Tuning a nanobody against the bacterial regulator YhcF

The target is YhcF, a GntR-family DNA-binding transcriptional regulator from Cellulomonas sp. SLBN-39, and the sequence used may be just one domain of it. The site is a patch of helices and their connecting loops, mostly near the N-terminus.

Target sequence: MPVYEQIRGQVAGLVQIGVLRGGERLPSVRALASDLGVAVNTVARAYQELQAGGYVVTSRRGGTQVVGSPPTHDLGPVREAAAVLARRARDLGVDADSVHAFVAEAIRLEEAADGS

The binder is a 122-residue nanobody, numbered sequentially along its chain.

Starting design: EVQLQASGGGFVQPGGSLRLSCAASGSTSIILAIGWFRQAPGKEREFVSAIILFGGDRSYYADSVKGRFTISRDNSKNTVYLQMNSLRAEDTATYYCAPASVDYLYGGSSYWGQGTQVTVSS

Every structure and binding effect here, however plausible, is computed rather than measured. Each variant makes one substitution in the current lead, initially the starting design, and is compared with it. Substitutions are always in the binder.

We begin with Y106F in CDR3, where the tyrosine hydrogen-bonds to the target's Q16. All told, the variant is predicted to bind no differently. Phenylalanine rests against Q16 instead, suggesting that the hydrogen bond is dispensable. The starting design stays.

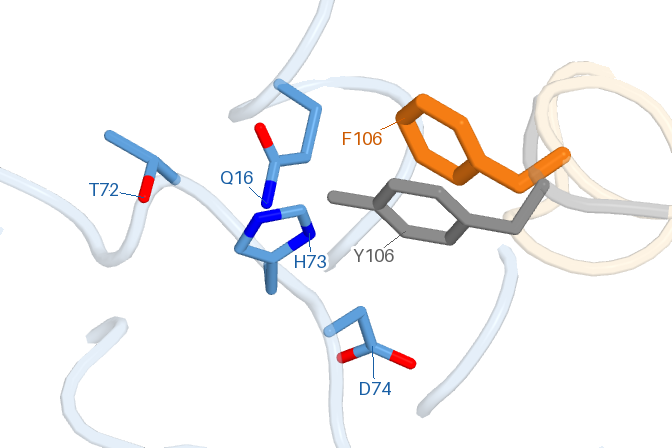
Y106F near target Q16 and D74, with the old side chain gray, the new one orange and target residues blue. Dashes in these pictures mark polar contacts in a single prediction; the description keeps to bonds found in a majority of the models.

Y106P removes the ring as well as the bond to target Q16. The substitution is likely neutral for predicted binding. Proline makes no lasting contact, so this side chain seems to contribute little, and Y106 remains.

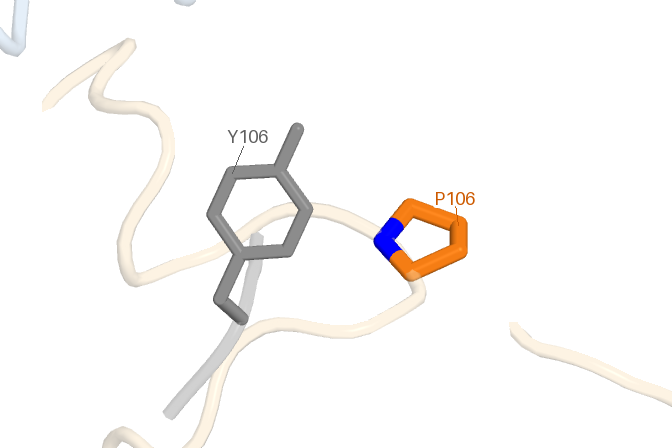
Y106P, with the old binder overlaid on the new pose and no target residue close enough to draw.

L53R changes a CDR2 leucine that has no stable contact with the target. In this variant, modelled recognition improves. Arginine lies against target D35 and L36, while binder F54 gains target V11 and L20. With no salt bridge seen, the benefit may come from the longer side chain's reach. L53R becomes the current lead.

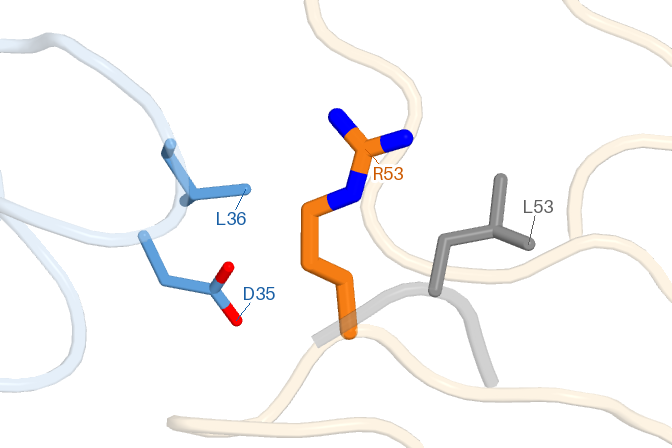
L53R beside target D35 and L36.

L32F enlarges a CDR1 leucine that touches the target's Q10, L32 and L36 and hydrogen-bonds to Q10 through its backbone. The models leave the binder holding about as tightly. The ring keeps that bond and picks up target I7 and V11, but losses elsewhere, including binder I30's bond to target Q6, may offset this. The lead is unchanged.

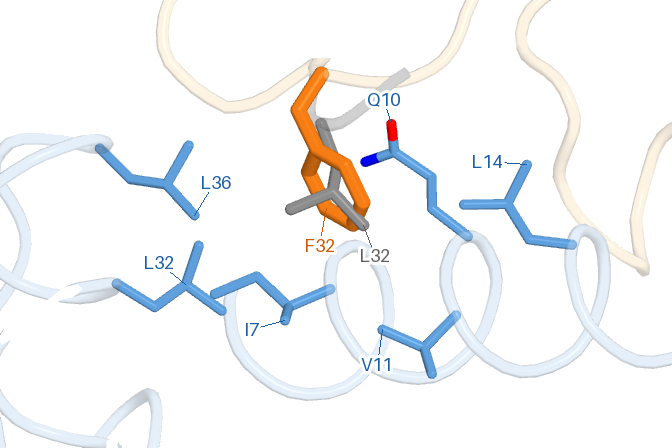
L32F among target I7, Q10, V11 and L36.

L32V shrinks the same leucine between target Q10, L32 and L36. The computed binding call is no change. Valine touches target I7, Q10 and L36 and preserves the backbone bond, so the position appears to accept hydrophobes of several sizes. Leucine stays.

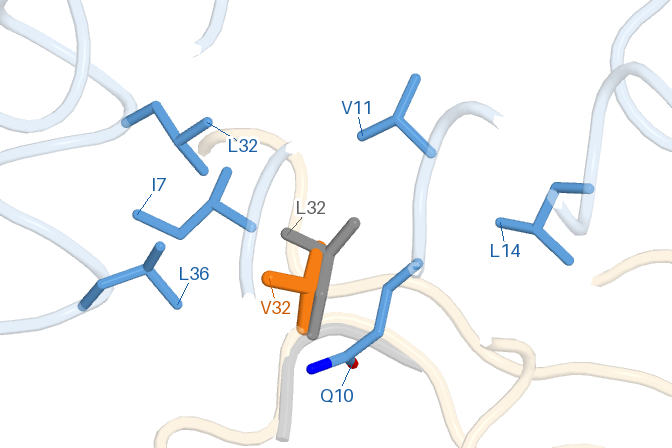
L32V among target I7, Q10 and L36.

V102R replaces a CDR3 valine that contacts target A12 and D74 and shares a backbone hydrogen bond with target G9. Overall, the variant is expected to bind much as the lead does. Arginine only grazes target G13 and Q16, so valine's contacts may be worth little. The substitution is not kept.

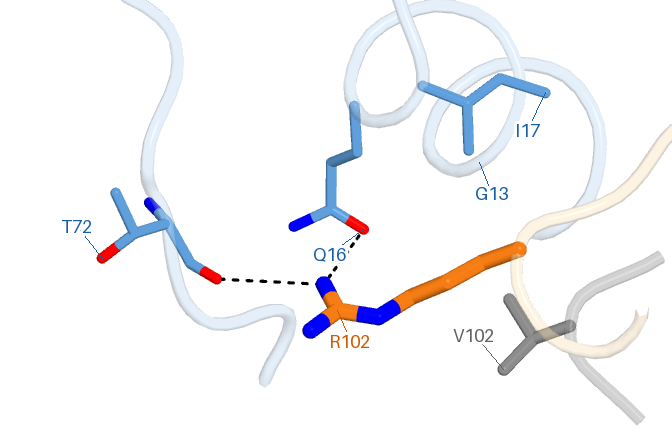
V102R near target G13 and Q16, with the old binder overlaid on the new pose.

A33P alters a CDR1 alanine that touches target L14 and makes a backbone hydrogen bond to target Q10. The prediction is that it is detrimental to binding. Proline touches both residues but has no backbone NH to donate, and CDR3 loses contacts with target G9, Q10 and L14. The rigid ring may disturb both loops, and alanine stays.

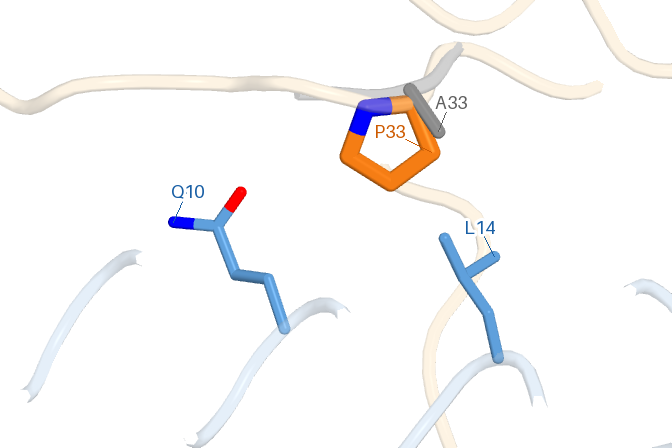
A33P beside target Q10 and L14, with the old binder overlaid on the new pose.

G55Y adds a side chain to a CDR2 glycine whose backbone hydrogen-bonds to target D35. Predicted recognition is better than in the current lead. Tyrosine retains that bond and settles against target P27 and A31, probably covering nonpolar surface that glycine leaves bare. The lead is now L53R+G55Y.

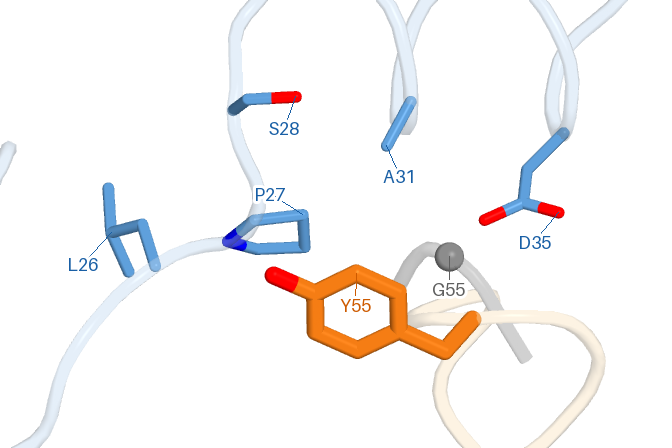
G55Y beside target P27, A31 and D35.

F54Y adds a hydroxyl to the CDR2 ring nestled among target L20, L26, P27 and L32. This probably leaves the modelled binder holding less tightly. Tyrosine loses L26, and binder G56 loses its backbone bond to target D35. A polar tip seems ill suited to this greasy pocket, so phenylalanine stays.

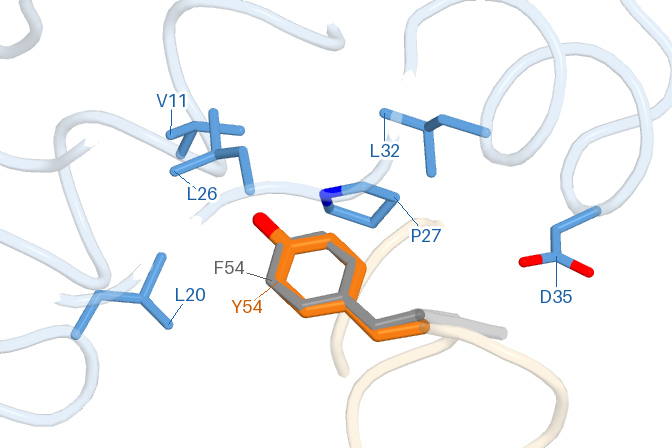
F54Y among target L20, L26, P27 and L32.

A100S modifies a CDR3 alanine resting on target L14. The predicted call is no change in binding. Serine keeps L14 and hydrogen-bonds to the backbone of target Q10, which perhaps only repays the cost of taking its hydroxyl out of water. The lead keeps alanine.

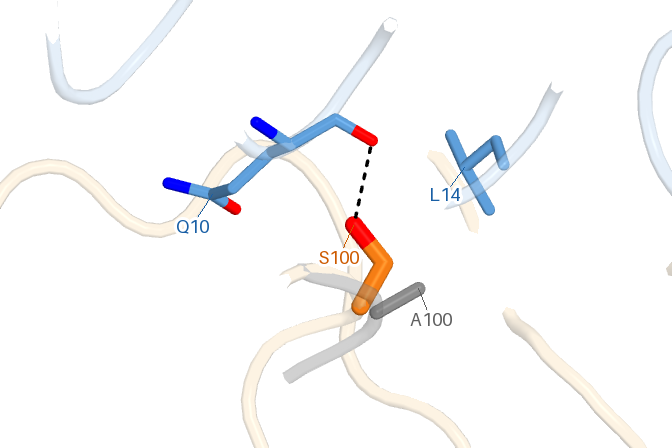
A100S beside target Q10 and L14.

F54L puts an aliphatic side chain where the ring meets target L20, L26, P27 and L32. All told, the variant is predicted to bind far more weakly. Leucine misses L26, and binder Y55 loses target A31 and its bond to D35. The full ring may be needed to fill the pocket and seat the loop, and it stays.

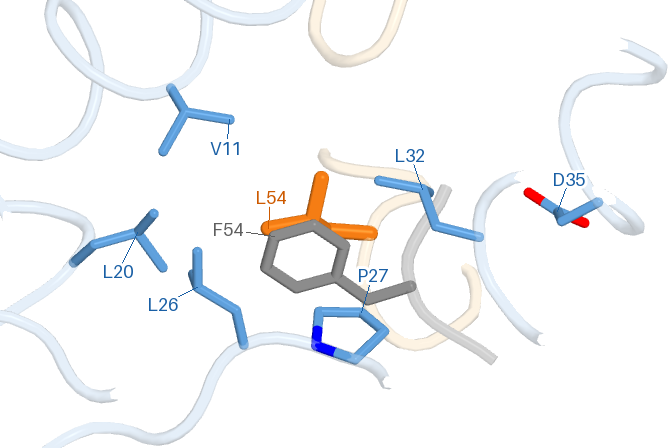
F54L among target L20, L26, P27 and L32.

R53I replaces the arginine lying on target L36. Relative to the current lead, it is computed to be highly detrimental. Like the original leucine, isoleucine finds no steady contact, and binder F54 and G56 lose contacts too. A shorter, branched side chain apparently cannot support CDR2 as arginine does, so R53 remains.

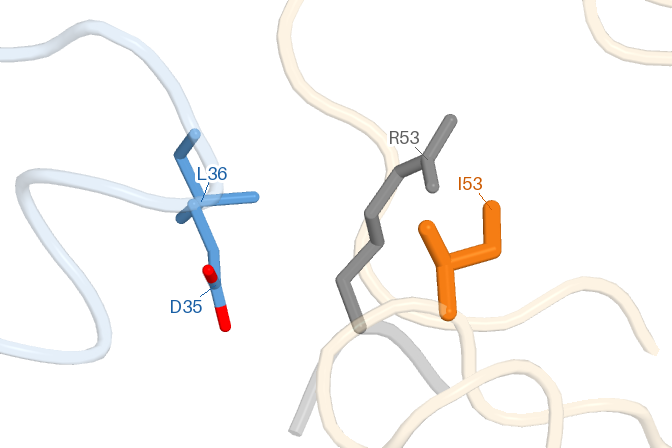
R53I near target D35 and L36.

D103L swaps a CDR3 aspartate that only brushes target M1. Modelled recognition improves over the current lead. Leucine lies on target G13, L14 and I17, and binder Y104 gains target G9. Covering this nonpolar helix face seems to outweigh the backbone bonds lost at binder A33 and V102. The lead becomes L53R+G55Y+D103L.

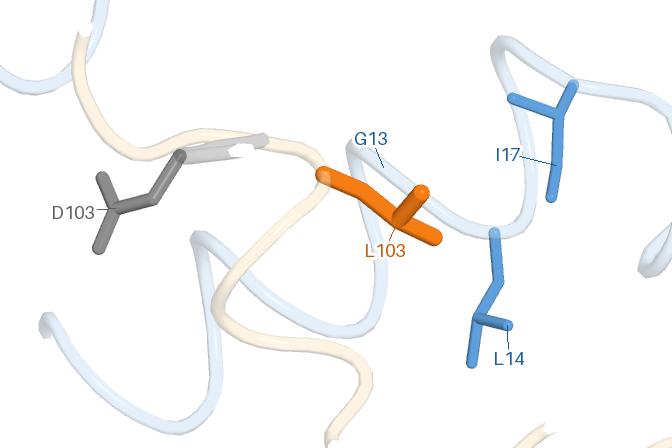
D103L against target G13, L14 and I17, with the old binder overlaid on the new pose.

Y106R changes a tyrosine that now just skims target P77. The binder is expected to hold just as tightly. Arginine finds no consistent partner, as fits a position at the interface's edge, and is not adopted.

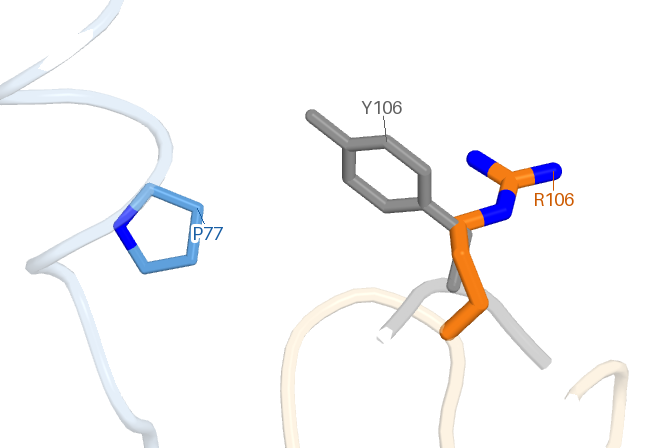
Y106R near target P77.

Y106N puts a small polar residue in place of that tyrosine grazing target P77. The computed call is no change. Asparagine does rest on P77, but this peripheral contact appears to add little, and the lead stands.

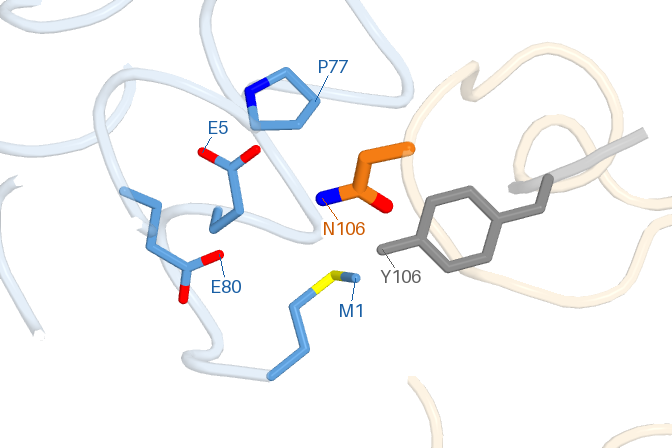
Y106N near target E5 and P77, with the old binder overlaid on the new pose.

G56D replaces a CDR2 glycine whose backbone hydrogen-bonds to target D35. On balance, the variant is predicted to bind more weakly. Aspartate loses the bond and makes no stable contact. Repulsion from D35 or lost backbone flexibility could be responsible, and glycine stays.

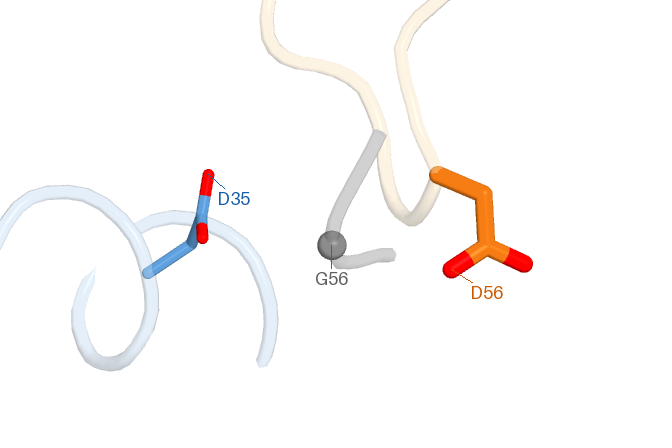
G56D near target D35.

Y55S trims the tyrosine that covers target P27 and A31, hydrogen-bonds to the backbone of target S28 and uses its own backbone to bond to D35. This is likely detrimental to predicted binding. Serine makes only glancing contacts, and a new salt bridge from binder R53 to target D35 does not compensate. Like glycine, serine seems too small here, so Y55 remains.

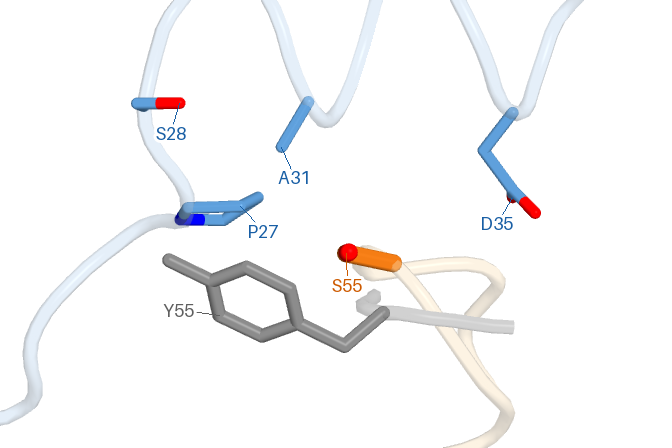
Y55S near target P27, S28, A31 and D35.

F54L returns, now alongside D103L, again replacing the ring among target L20, L26, P27 and L32. Predicted recognition is far poorer than in the current lead. Leucine keeps only P27 and L32, and binder Y55 loses target S28 and A31. The CDR3 change apparently cannot rescue an underfilled pocket, and the variant is set aside.

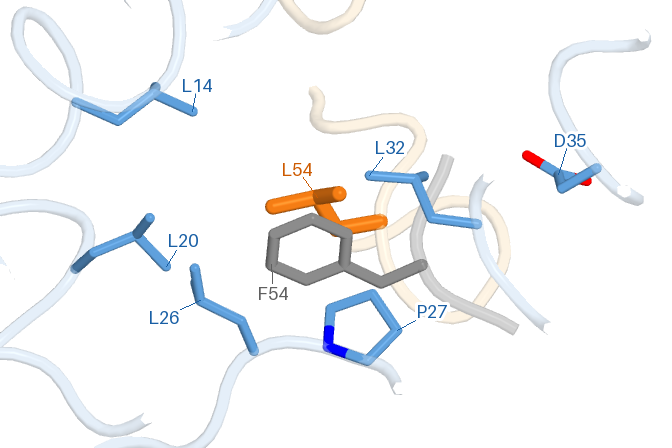
F54L near target L20, L26, P27 and L32.

The best design is therefore L53R+G55Y+D103L. It is predicted to bind far better than the start, with a confidently modelled interface.

Final design: EVQLQASGGGFVQPGGSLRLSCAASGSTSIILAIGWFRQAPGKEREFVSAIIRFYGDRSYYADSVKGRFTISRDNSKNTVYLQMNSLRAEDTATYYCAPASVLYLYGGSSYWGQGTQVTVSS

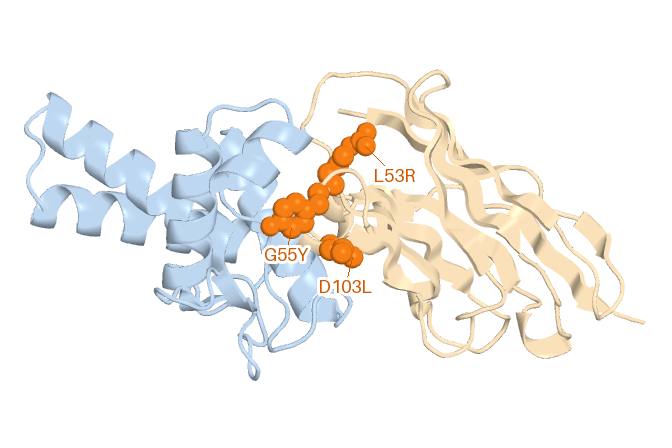
The final complex, with the target pale blue, the binder pale orange and the substituted side chains as orange spheres.

The predictions favor a binder anchored by CDR2: a long arginine at 53 reaching target L36, phenylalanine at 54 in the pocket of target L20, L26, P27 and L32, tyrosine at 55 over target P27 and A31, and glycine at 56 bonding to target D35. In CDR3, they favor a hydrophobe such as leucine at 103 against target G13, L14 and I17. CDR1 supplies backbone bonds to target Q6 and Q10, with room for different hydrophobes at binder position 32. Binder positions 100, 102 and 106 tolerate the substitutions tried. The models disfavor proline at 33, a shorter branched residue at 53, leucine or tyrosine at 54, a small residue at 55 and aspartate at 56.